The target is a bacterial recombinase family protein.

Target sequence: MKKVAIYARVSTTDKEQDLDTQLIPLQEYVKSRGWEVFRVYSDKVSGATEKRQELSELMEGAYKRLFDIVLVYRFDRFARSTKHLIASLEEFSSLGIDFISYNENIDTSTPIGKAMFTIISAFAELERSII

Starting minibinder sequence: DKAERYYREIERELEELKRIVEEEGNPDIERLYDLMADLFEMIKKSGDDDILEVLAFMLMLLRKILRFLRRVKRRRRRRRQ

Computed backbone of the complex, before any changes:
Amino acid sequence: MKKVAIYARVSTTDKEQDLDTQLIPLQEYVKSRGWEVFRVYSDKVSGATEKRQELSELMEGAYKRLFDIVLVYRFDRFARSTKHLIASLEEFSSLGIDFISYNENIDTSTPIGKAMFTIISAFAELERSII
Amino acid sequence: DKAERYYREIERELEELKRIVEEEGNPDIERLYDLMADLFEMIKKSGDDDILEVLAFMLMLLRKILRFLRRVKRRRRRRRQ
């Protein structure tokens, strides 16, 4: 049985039910696949520079191989930049952890999802070279 | 049908961008174009159309980059004349 780490993030100015808007579909998604939720990691942060304590704990769990899948509602709930997203996806790949973004319908465990990751990486390299 | 519209949109974008990418001659852009074209073929063969909207968005980003680069080249050519 695959174990899933769910990550969610809201700003401190978001309404209280905004976290549930992310978590309810994600928990249903895990259940529909017969997977197990290992832990829900959530941060409530107000600025781009504010520390994400639970994201740090998720990364520690990933290094310890405590779960098989990271599941987020949207890319921007997980990563603040394309560079951060790519670095994290590379780390998950090296650890054998699949990454799924629910809203974008991207799943790095599939050949199509891997192709999407390759395209994202190519964009990041191109952006660095011409901006 | 939403998926059908994305299939047509992506096919049209790939066809239109092919010439522009070839004229640009930048290997990194050619690789990016080829990766997106290959992804589209994978989606067509599998029938897994869940990510068509994301692919359409990425093609729009490539078009914006190509427009920017064309504007830069036009300005450089005019200054040399």

Nothing here is measured in a laboratory: the structures are computed, and each effect is judged from the predicted interface.

The first mutant has alanine in place of the binder's Met42, and it ranks lower than the starting design. Met42, on helix 2, lies against the target's Pro111 and Ile112. With alanine, no reliable binding mode emerges, perhaps because a methyl group cannot cover these nonpolar residues.

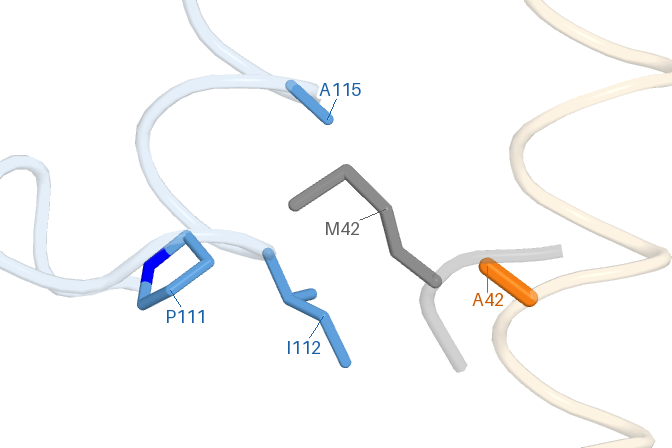
Alanine in place of Met42 near the target's Pro111, Ile112 and Ala115, with the old side chain gray, the new one orange and target residues blue. Throughout, dashed lines are the polar contacts of just the one model drawn; the text goes by what most predictions agree on, which may be fewer bonds.

With phenylalanine in place of Leu32, tryptophan in place of Met42 and tyrosine in place of Met58, the modelled interface deteriorates. The original residues meet the target's Phe123, its Pro111 and Ile112, and its helical face from Met116 to Phe123, respectively. The mutant's placement is uncertain. Rigid rings may fit poorly here, though no single edit can be blamed.

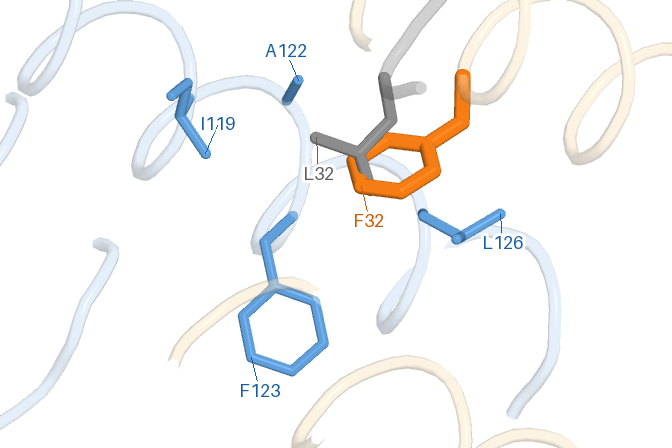
Phenylalanine in place of Leu32, with the target's Ile119, Ala122, Phe123 and Leu126.

Tryptophan in place of Leu32, made alone, comes out behind in the prediction. Leucine rests on the target's Phe123 from helix 2, whereas the tryptophan mutant finds no dependable position. The indole may be the wrong shape for this space.

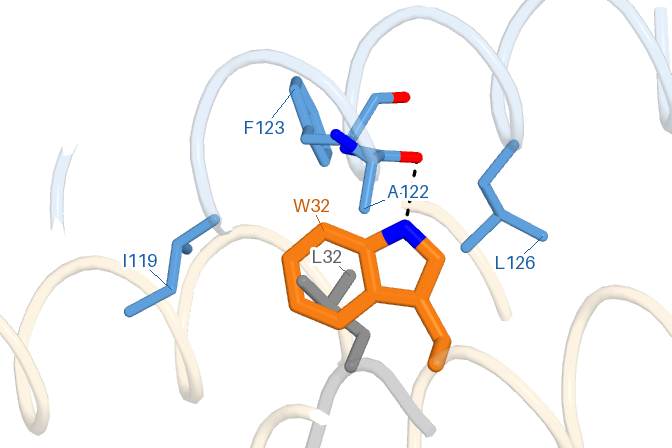
Tryptophan in place of Leu32 beside the target's Ile119, Ala122, Phe123 and Leu126.

Methionine in place of Leu32 is predicted to be severely damaging, and the docking is again unresolved. Since methionine is nonpolar and close to leucine in size, the site beside the target's Phe123 seems to depend on leucine's branched shape as well as its hydrophobicity.

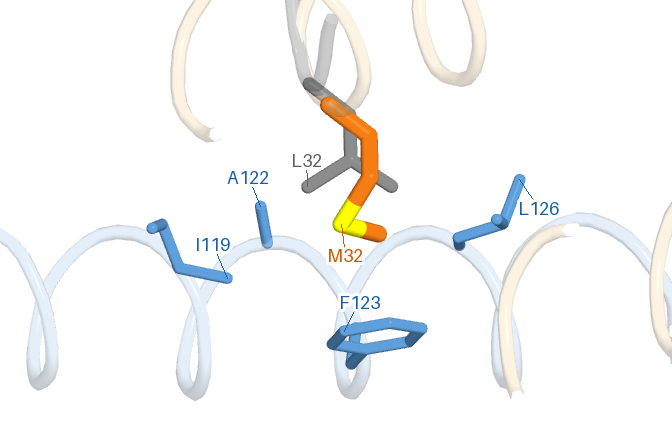
Methionine in place of Leu32, near the target's Ile119, Ala122, Phe123 and Leu126.

Phenylalanine in place of Leu61 is predicted to be tolerated. Both side chains reach the target's Phe123 from helix 3, so there appears to be room for a ring but no reward for it. The edit is not kept.

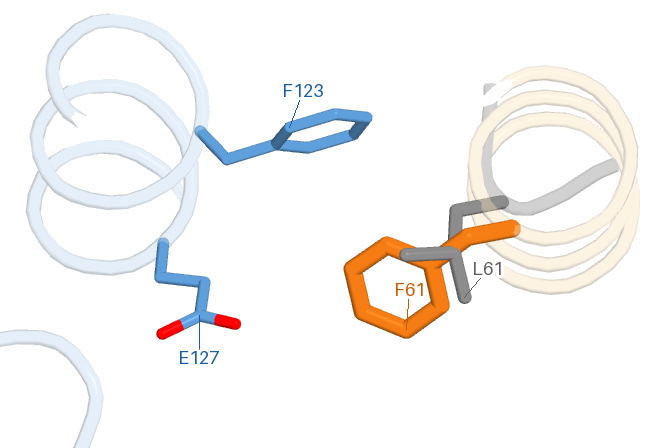
Phenylalanine in place of Leu61, with the target's Phe123 and Glu127.

A mutant with valine in place of Ile43 ranks lower. Either residue, on helix 2, only grazes the target's Ile112, so the contacts do not explain the loss.

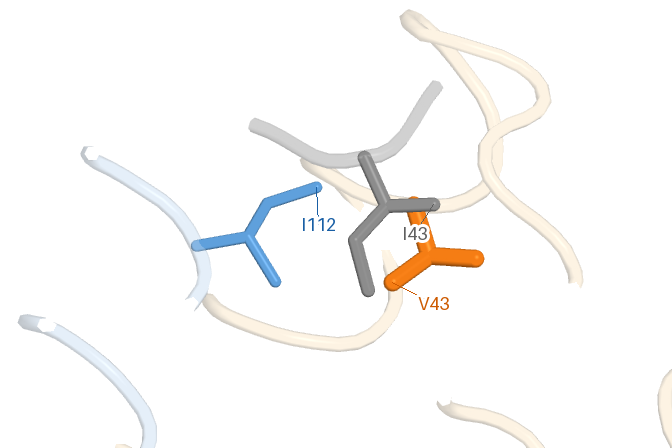
Valine in place of Ile43 next to the target's Ile112.

Serine in place of Asp38, alanine in place of Leu39 and alanine in place of Leu69 together come out far behind in the prediction. In the current lead, still the starting design, Leu39 sits on the target's Ile112, Met116 and Ile119, Leu69 brushes its Ile130, and Asp38 has no consistent partner. The mutant has no trustworthy pose from which to apportion the damage.

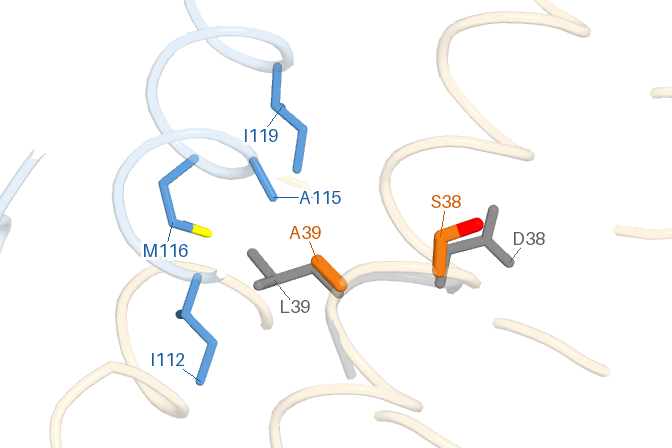
Alanine in place of Leu39 and serine in place of Asp38, with the target's Ile112, Ala115, Met116 and Ile119.

With valine in place of Leu39, alanine in place of Met42 and glutamate in place of Asp50, the modelled interface deteriorates sharply. The original residues span the target's Pro111 to Ile119 and, from the loop bearing Asp50, its Asn105. No clear arrangement replaces these contacts. Removing Met42 is unfavorable by itself and may account for part of the loss.

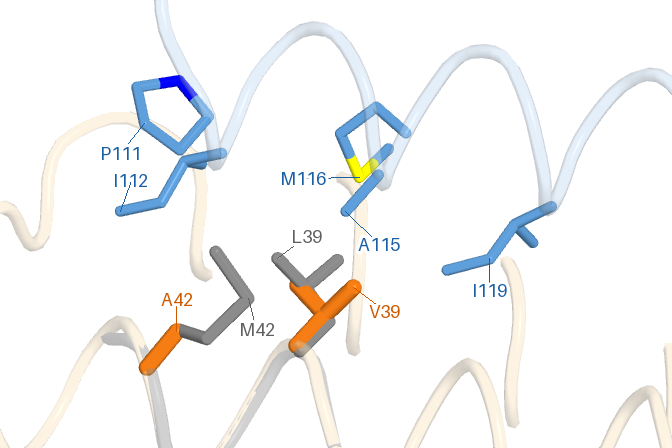
Valine in place of Leu39 and alanine in place of Met42, laid onto the earlier pose near the target's Pro111, Ile112, Met116 and Ile119.

Another mutant combines valine in place of Leu39, aspartate in place of Ile51 and valine in place of Ile65. It ranks far lower and cannot be placed with confidence. On helix 3, Ile51 normally meets the target's Asn105, Ile112 and Met116, and Ile65 its Phe123 and Leu126. A charge in the largely nonpolar surroundings of position 51 could be costly, but that edit is not isolated.

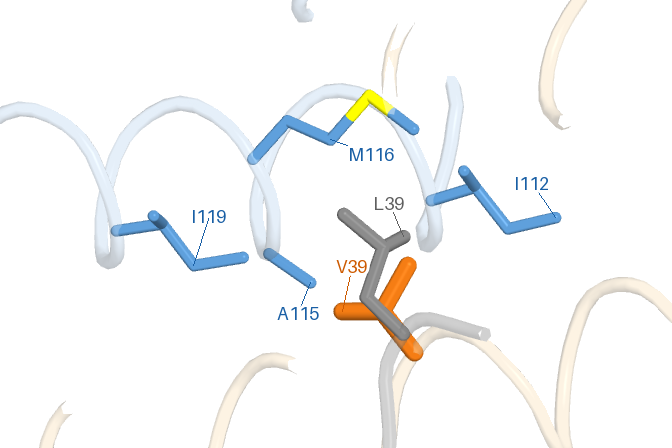
Valine in place of Leu39 among the target's Ile112, Ala115, Met116 and Ile119.

Arginine in place of Leu32, asparagine in place of Ile65 and tyrosine in place of Phe68 are jointly predicted to be very damaging. Leu32 and Ile65 both cover the target's Phe123, while Phe68 lightly touches its Ile130. The binder no longer settles convincingly, plausibly because polar groups are expensive to bury against this oily surface.

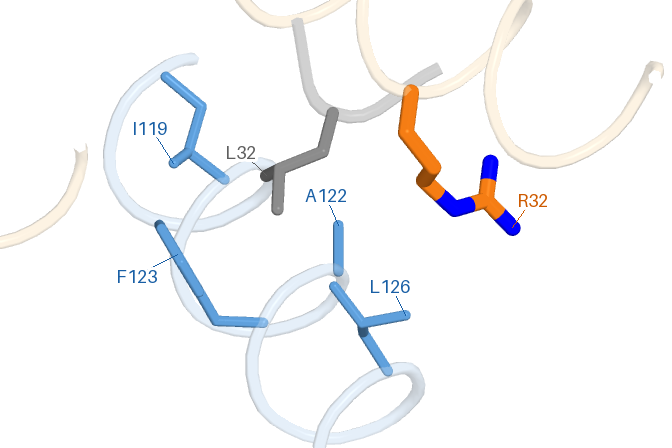
Arginine in place of Leu32, laid onto the earlier pose beside the target's Ile119, Ala122, Phe123 and Leu126.

With alanine in place of Leu39 as the only edit, the modelled interface improves greatly, and this mutant becomes the current lead. Where leucine pressed on the target's Ile112, Met116 and Ile119, alanine just skims Ala115, Met116 and Ile119, and the binder shifts. Its Leu32 gains the target's Ala122, Met42 gains Ala115, and Ile43 closes on Ile112. In exchange, the binder's Met36 leaves Phe123, and its Ile51 leaves Ile112 and Met116. Leucine may have been propping helix 2 away from a better fit. The earlier mutant containing this alanine presumably suffered from the edits at 38 and 69, or from the combination.

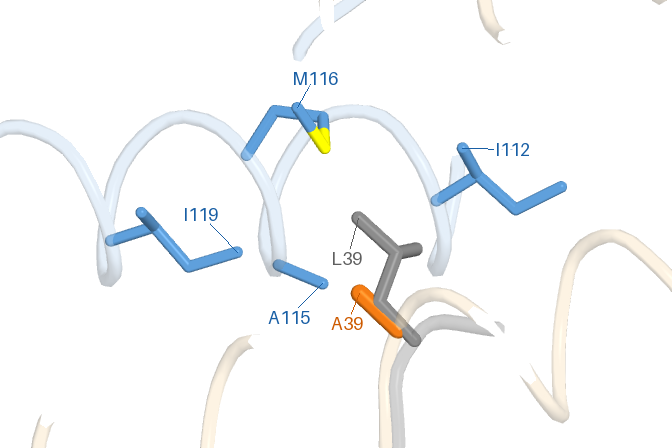
Alanine in place of Leu39, facing the target's Ile112, Ala115, Met116 and Ile119.

On this new background, phenylalanine in place of Ile29, tryptophan in place of Arg31 and lysine in place of Arg76 rank lower. The phenylalanine keeps the target's Leu126 and adds Ile130, and the tryptophan lies on Ala122, which arginine scarcely reached. Lysine gives up a faint contact with Ile130, and the binder's Glu53 parts from the target's Glu104. Extra aromatic packing does not guarantee a better prediction.

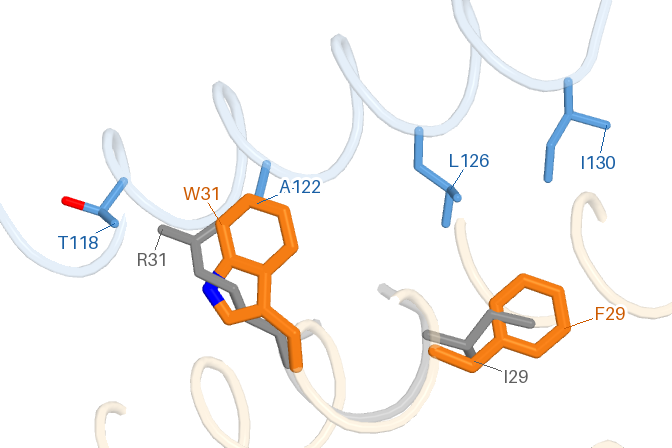
Phenylalanine in place of Ile29 and tryptophan in place of Arg31, with the target's Thr118, Ala122, Leu126 and Ile130.

Arginine in place of Lys64 leaves the ranking essentially unchanged and is not adopted. Both long, positively charged side chains lean on the target's Phe123 from helix 3, apparently serving equally well.

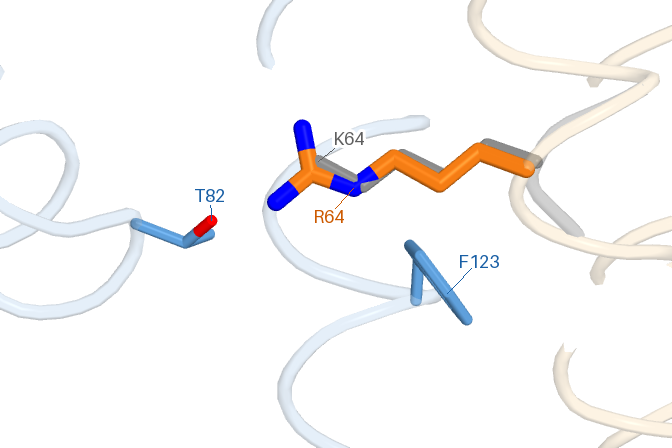
Arginine in place of Lys64 near the target's Thr82 and Phe123.

Tyrosine in place of Phe57 comes out far behind in the prediction. In the current lead, this helix 3 ring nestles among the target's Phe75, Glu104, Ile106, Met116 and Ile120. The mutant yields no credible pose, so how the added hydroxyl troubles this particular design remains unclear.

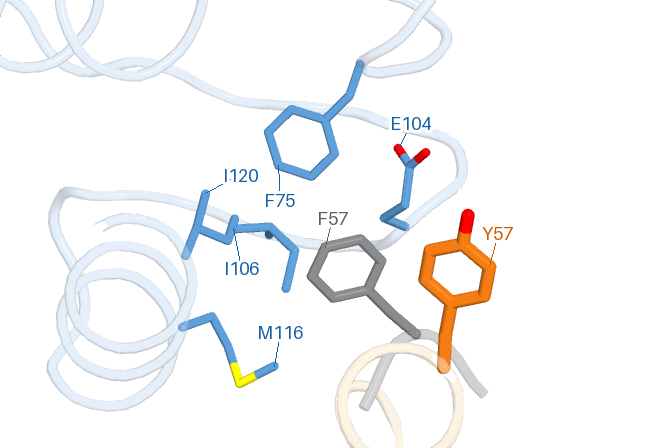
Tyrosine in place of Phe57, laid onto the earlier pose among the target's Phe75, Glu104, Ile106, Met116 and Ile120.

With lysine in place of Phe57, arginine in place of Phe68 and tyrosine in place of Leu69, the modelled interface deteriorates. Lysine makes no lasting contact. Arginine exchanges packing on the target's Phe123, Glu127 and Ile130 for a glancing touch on Ile131, although tyrosine sits more firmly on Ile130. The binder moves, and its Met36 and Ile51 recover their starting contacts. The two phenylalanines may help hold the current lead's pose.

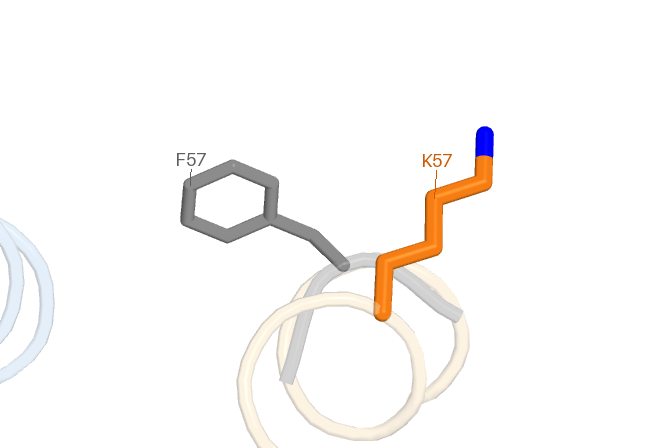
Lysine in place of Phe57, with the old binder laid onto the new pose and no target residue close enough to draw.

A mutant with glutamine in place of Asp28, glycine in place of Asp50 and leucine in place of Val54 ranks higher and becomes the current lead. Aspartate 28 hardly reached the target's Leu126 and Ser129, whereas the longer glutamine rests on Leu126 and hydrogen-bonds to Ser129. Glycine preserves the loop's backbone hydrogen bond to the target's Asn105, which needs no side chain. Leucine retains Asn105 and extends to Ile112, and the binder's Arg31 gains a salt bridge with the target's Glu125. Longer reach at both ends of the interface may explain the gain, but the edits share the credit.

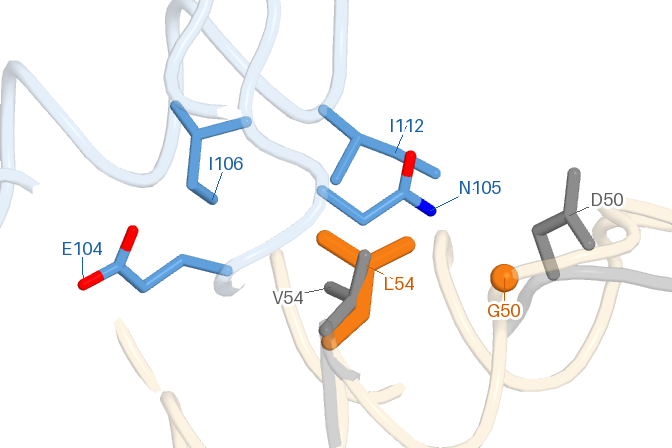
Leucine in place of Val54 and glycine in place of Asp50, with the target's Glu104, Asn105, Ile106 and Ile112.

Tyrosine in place of Phe57, now made in this background, is predicted to be tolerated. It keeps phenylalanine's contacts with the target's Phe75, Glu104, Ile106, Met116 and Ile120, although the binder's Arg31 loses its salt bridge and its Phe68 loses Leu126. The pocket can therefore hold a hydroxyl in the model, and the earlier penalty seems to depend on the rest of the binder. Phenylalanine stays.

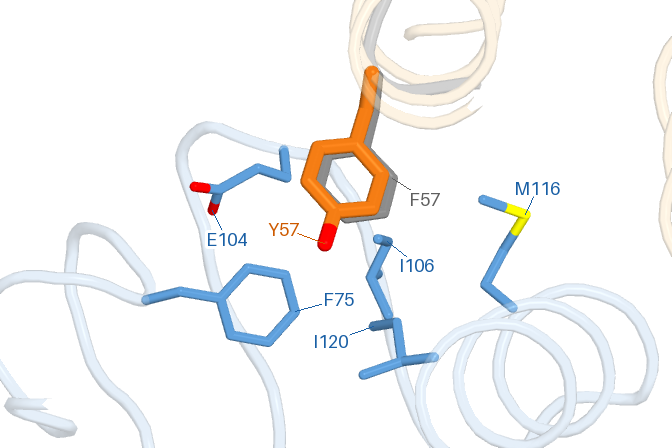
Tyrosine in place of Phe57 among the target's Phe75, Glu104, Ile106, Met116 and Ile120.

Arginine in place of Gly47 comes out about level in the prediction and is not carried forward. Neither residue at this loop position engages the target steadily, and the loss of contact between the binder's Phe68 and the target's Leu126 has no evident cost.

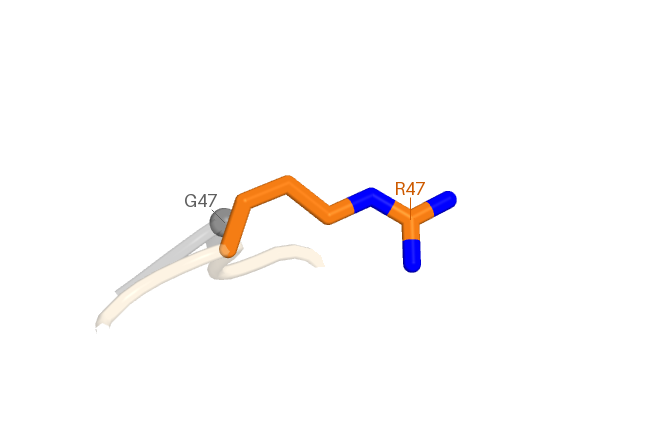
Arginine in place of Gly47, with no target residue close enough to draw.

With histidine in place of Phe68, isoleucine in place of Val72 and lysine in place of Arg75, the modelled interface deteriorates badly. Phe68 covered the target's Phe123, Leu126, Glu127 and Ile130, Val72 lay on Ile130, and Arg75 grazed Ile131. None of the replacements holds a contact. The binder shifts, losing even the distant hydrogen bond to Asn105, while its Met36 and Ile51 again return to their starting partners. Loss of the nonpolar ring is a plausible but unproven cause.

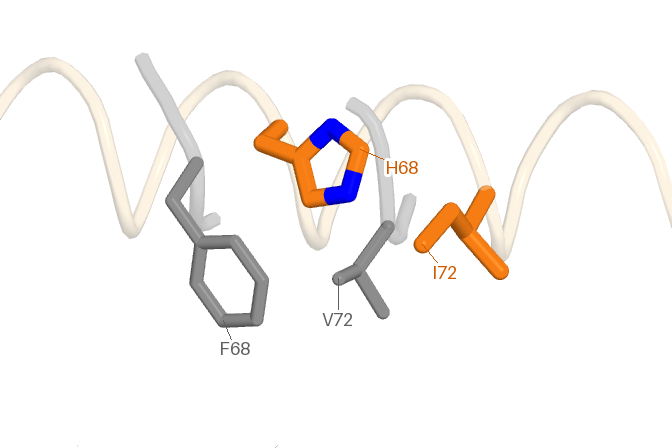
Histidine in place of Phe68 and isoleucine in place of Val72, with the old binder laid onto the new pose and no target residue close enough to draw.

The best design overall carries Gln28, Ala39, Gly50 and Leu54. It ranks far higher than the starting design, and its interface is predicted with confidence.

Final sequence: DKAERYYREIERELEELKRIVEEEGNPQIERLYDLMADAFEMIKKSGDDGILELLAFMLMLLRKILRFLRRVKRRRRRRRQ

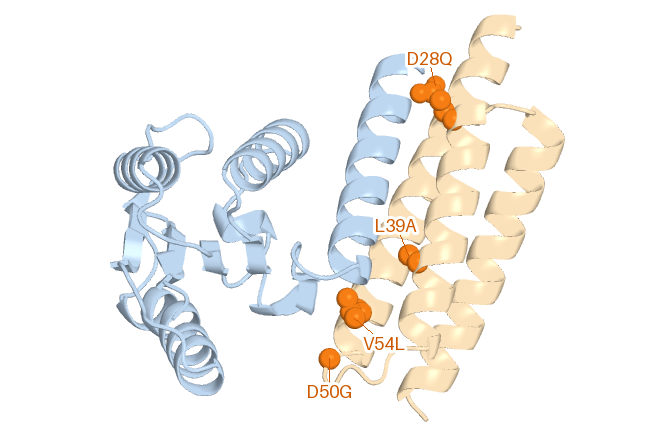
The final complex, with the target pale blue, the binder pale orange and side chains that differ from the start as orange spheres.

For this target, the predictions favor a closely fitted nonpolar surface along the helical face from Pro111 to Leu126. On the binder, that means leucine at 32 against the target's Ala122, Phe123 and Leu126, methionine at 42 over Pro111, Ile112 and Ala115, isoleucine at 43, and a small alanine at 39, the largest isolated gain. Helix 3 appears to need an aromatic ring at 57 for the pocket around the target's Phe75, Ile106 and Met116, and Phe68 and Val72 near its Ile130, although those two are tested only in combinations. At the margins, the favored design uses Gln28, Arg31 and the backbone of Gly50 for polar bonds to the target's Ser129, Glu125 and Asn105, with Leu54 reaching Ile112. The predictions disfavor replacing Leu32, shortening Met42 or Ile43, restoring leucine at 39, and combinations that put polar or charged side chains on the hydrophobic face.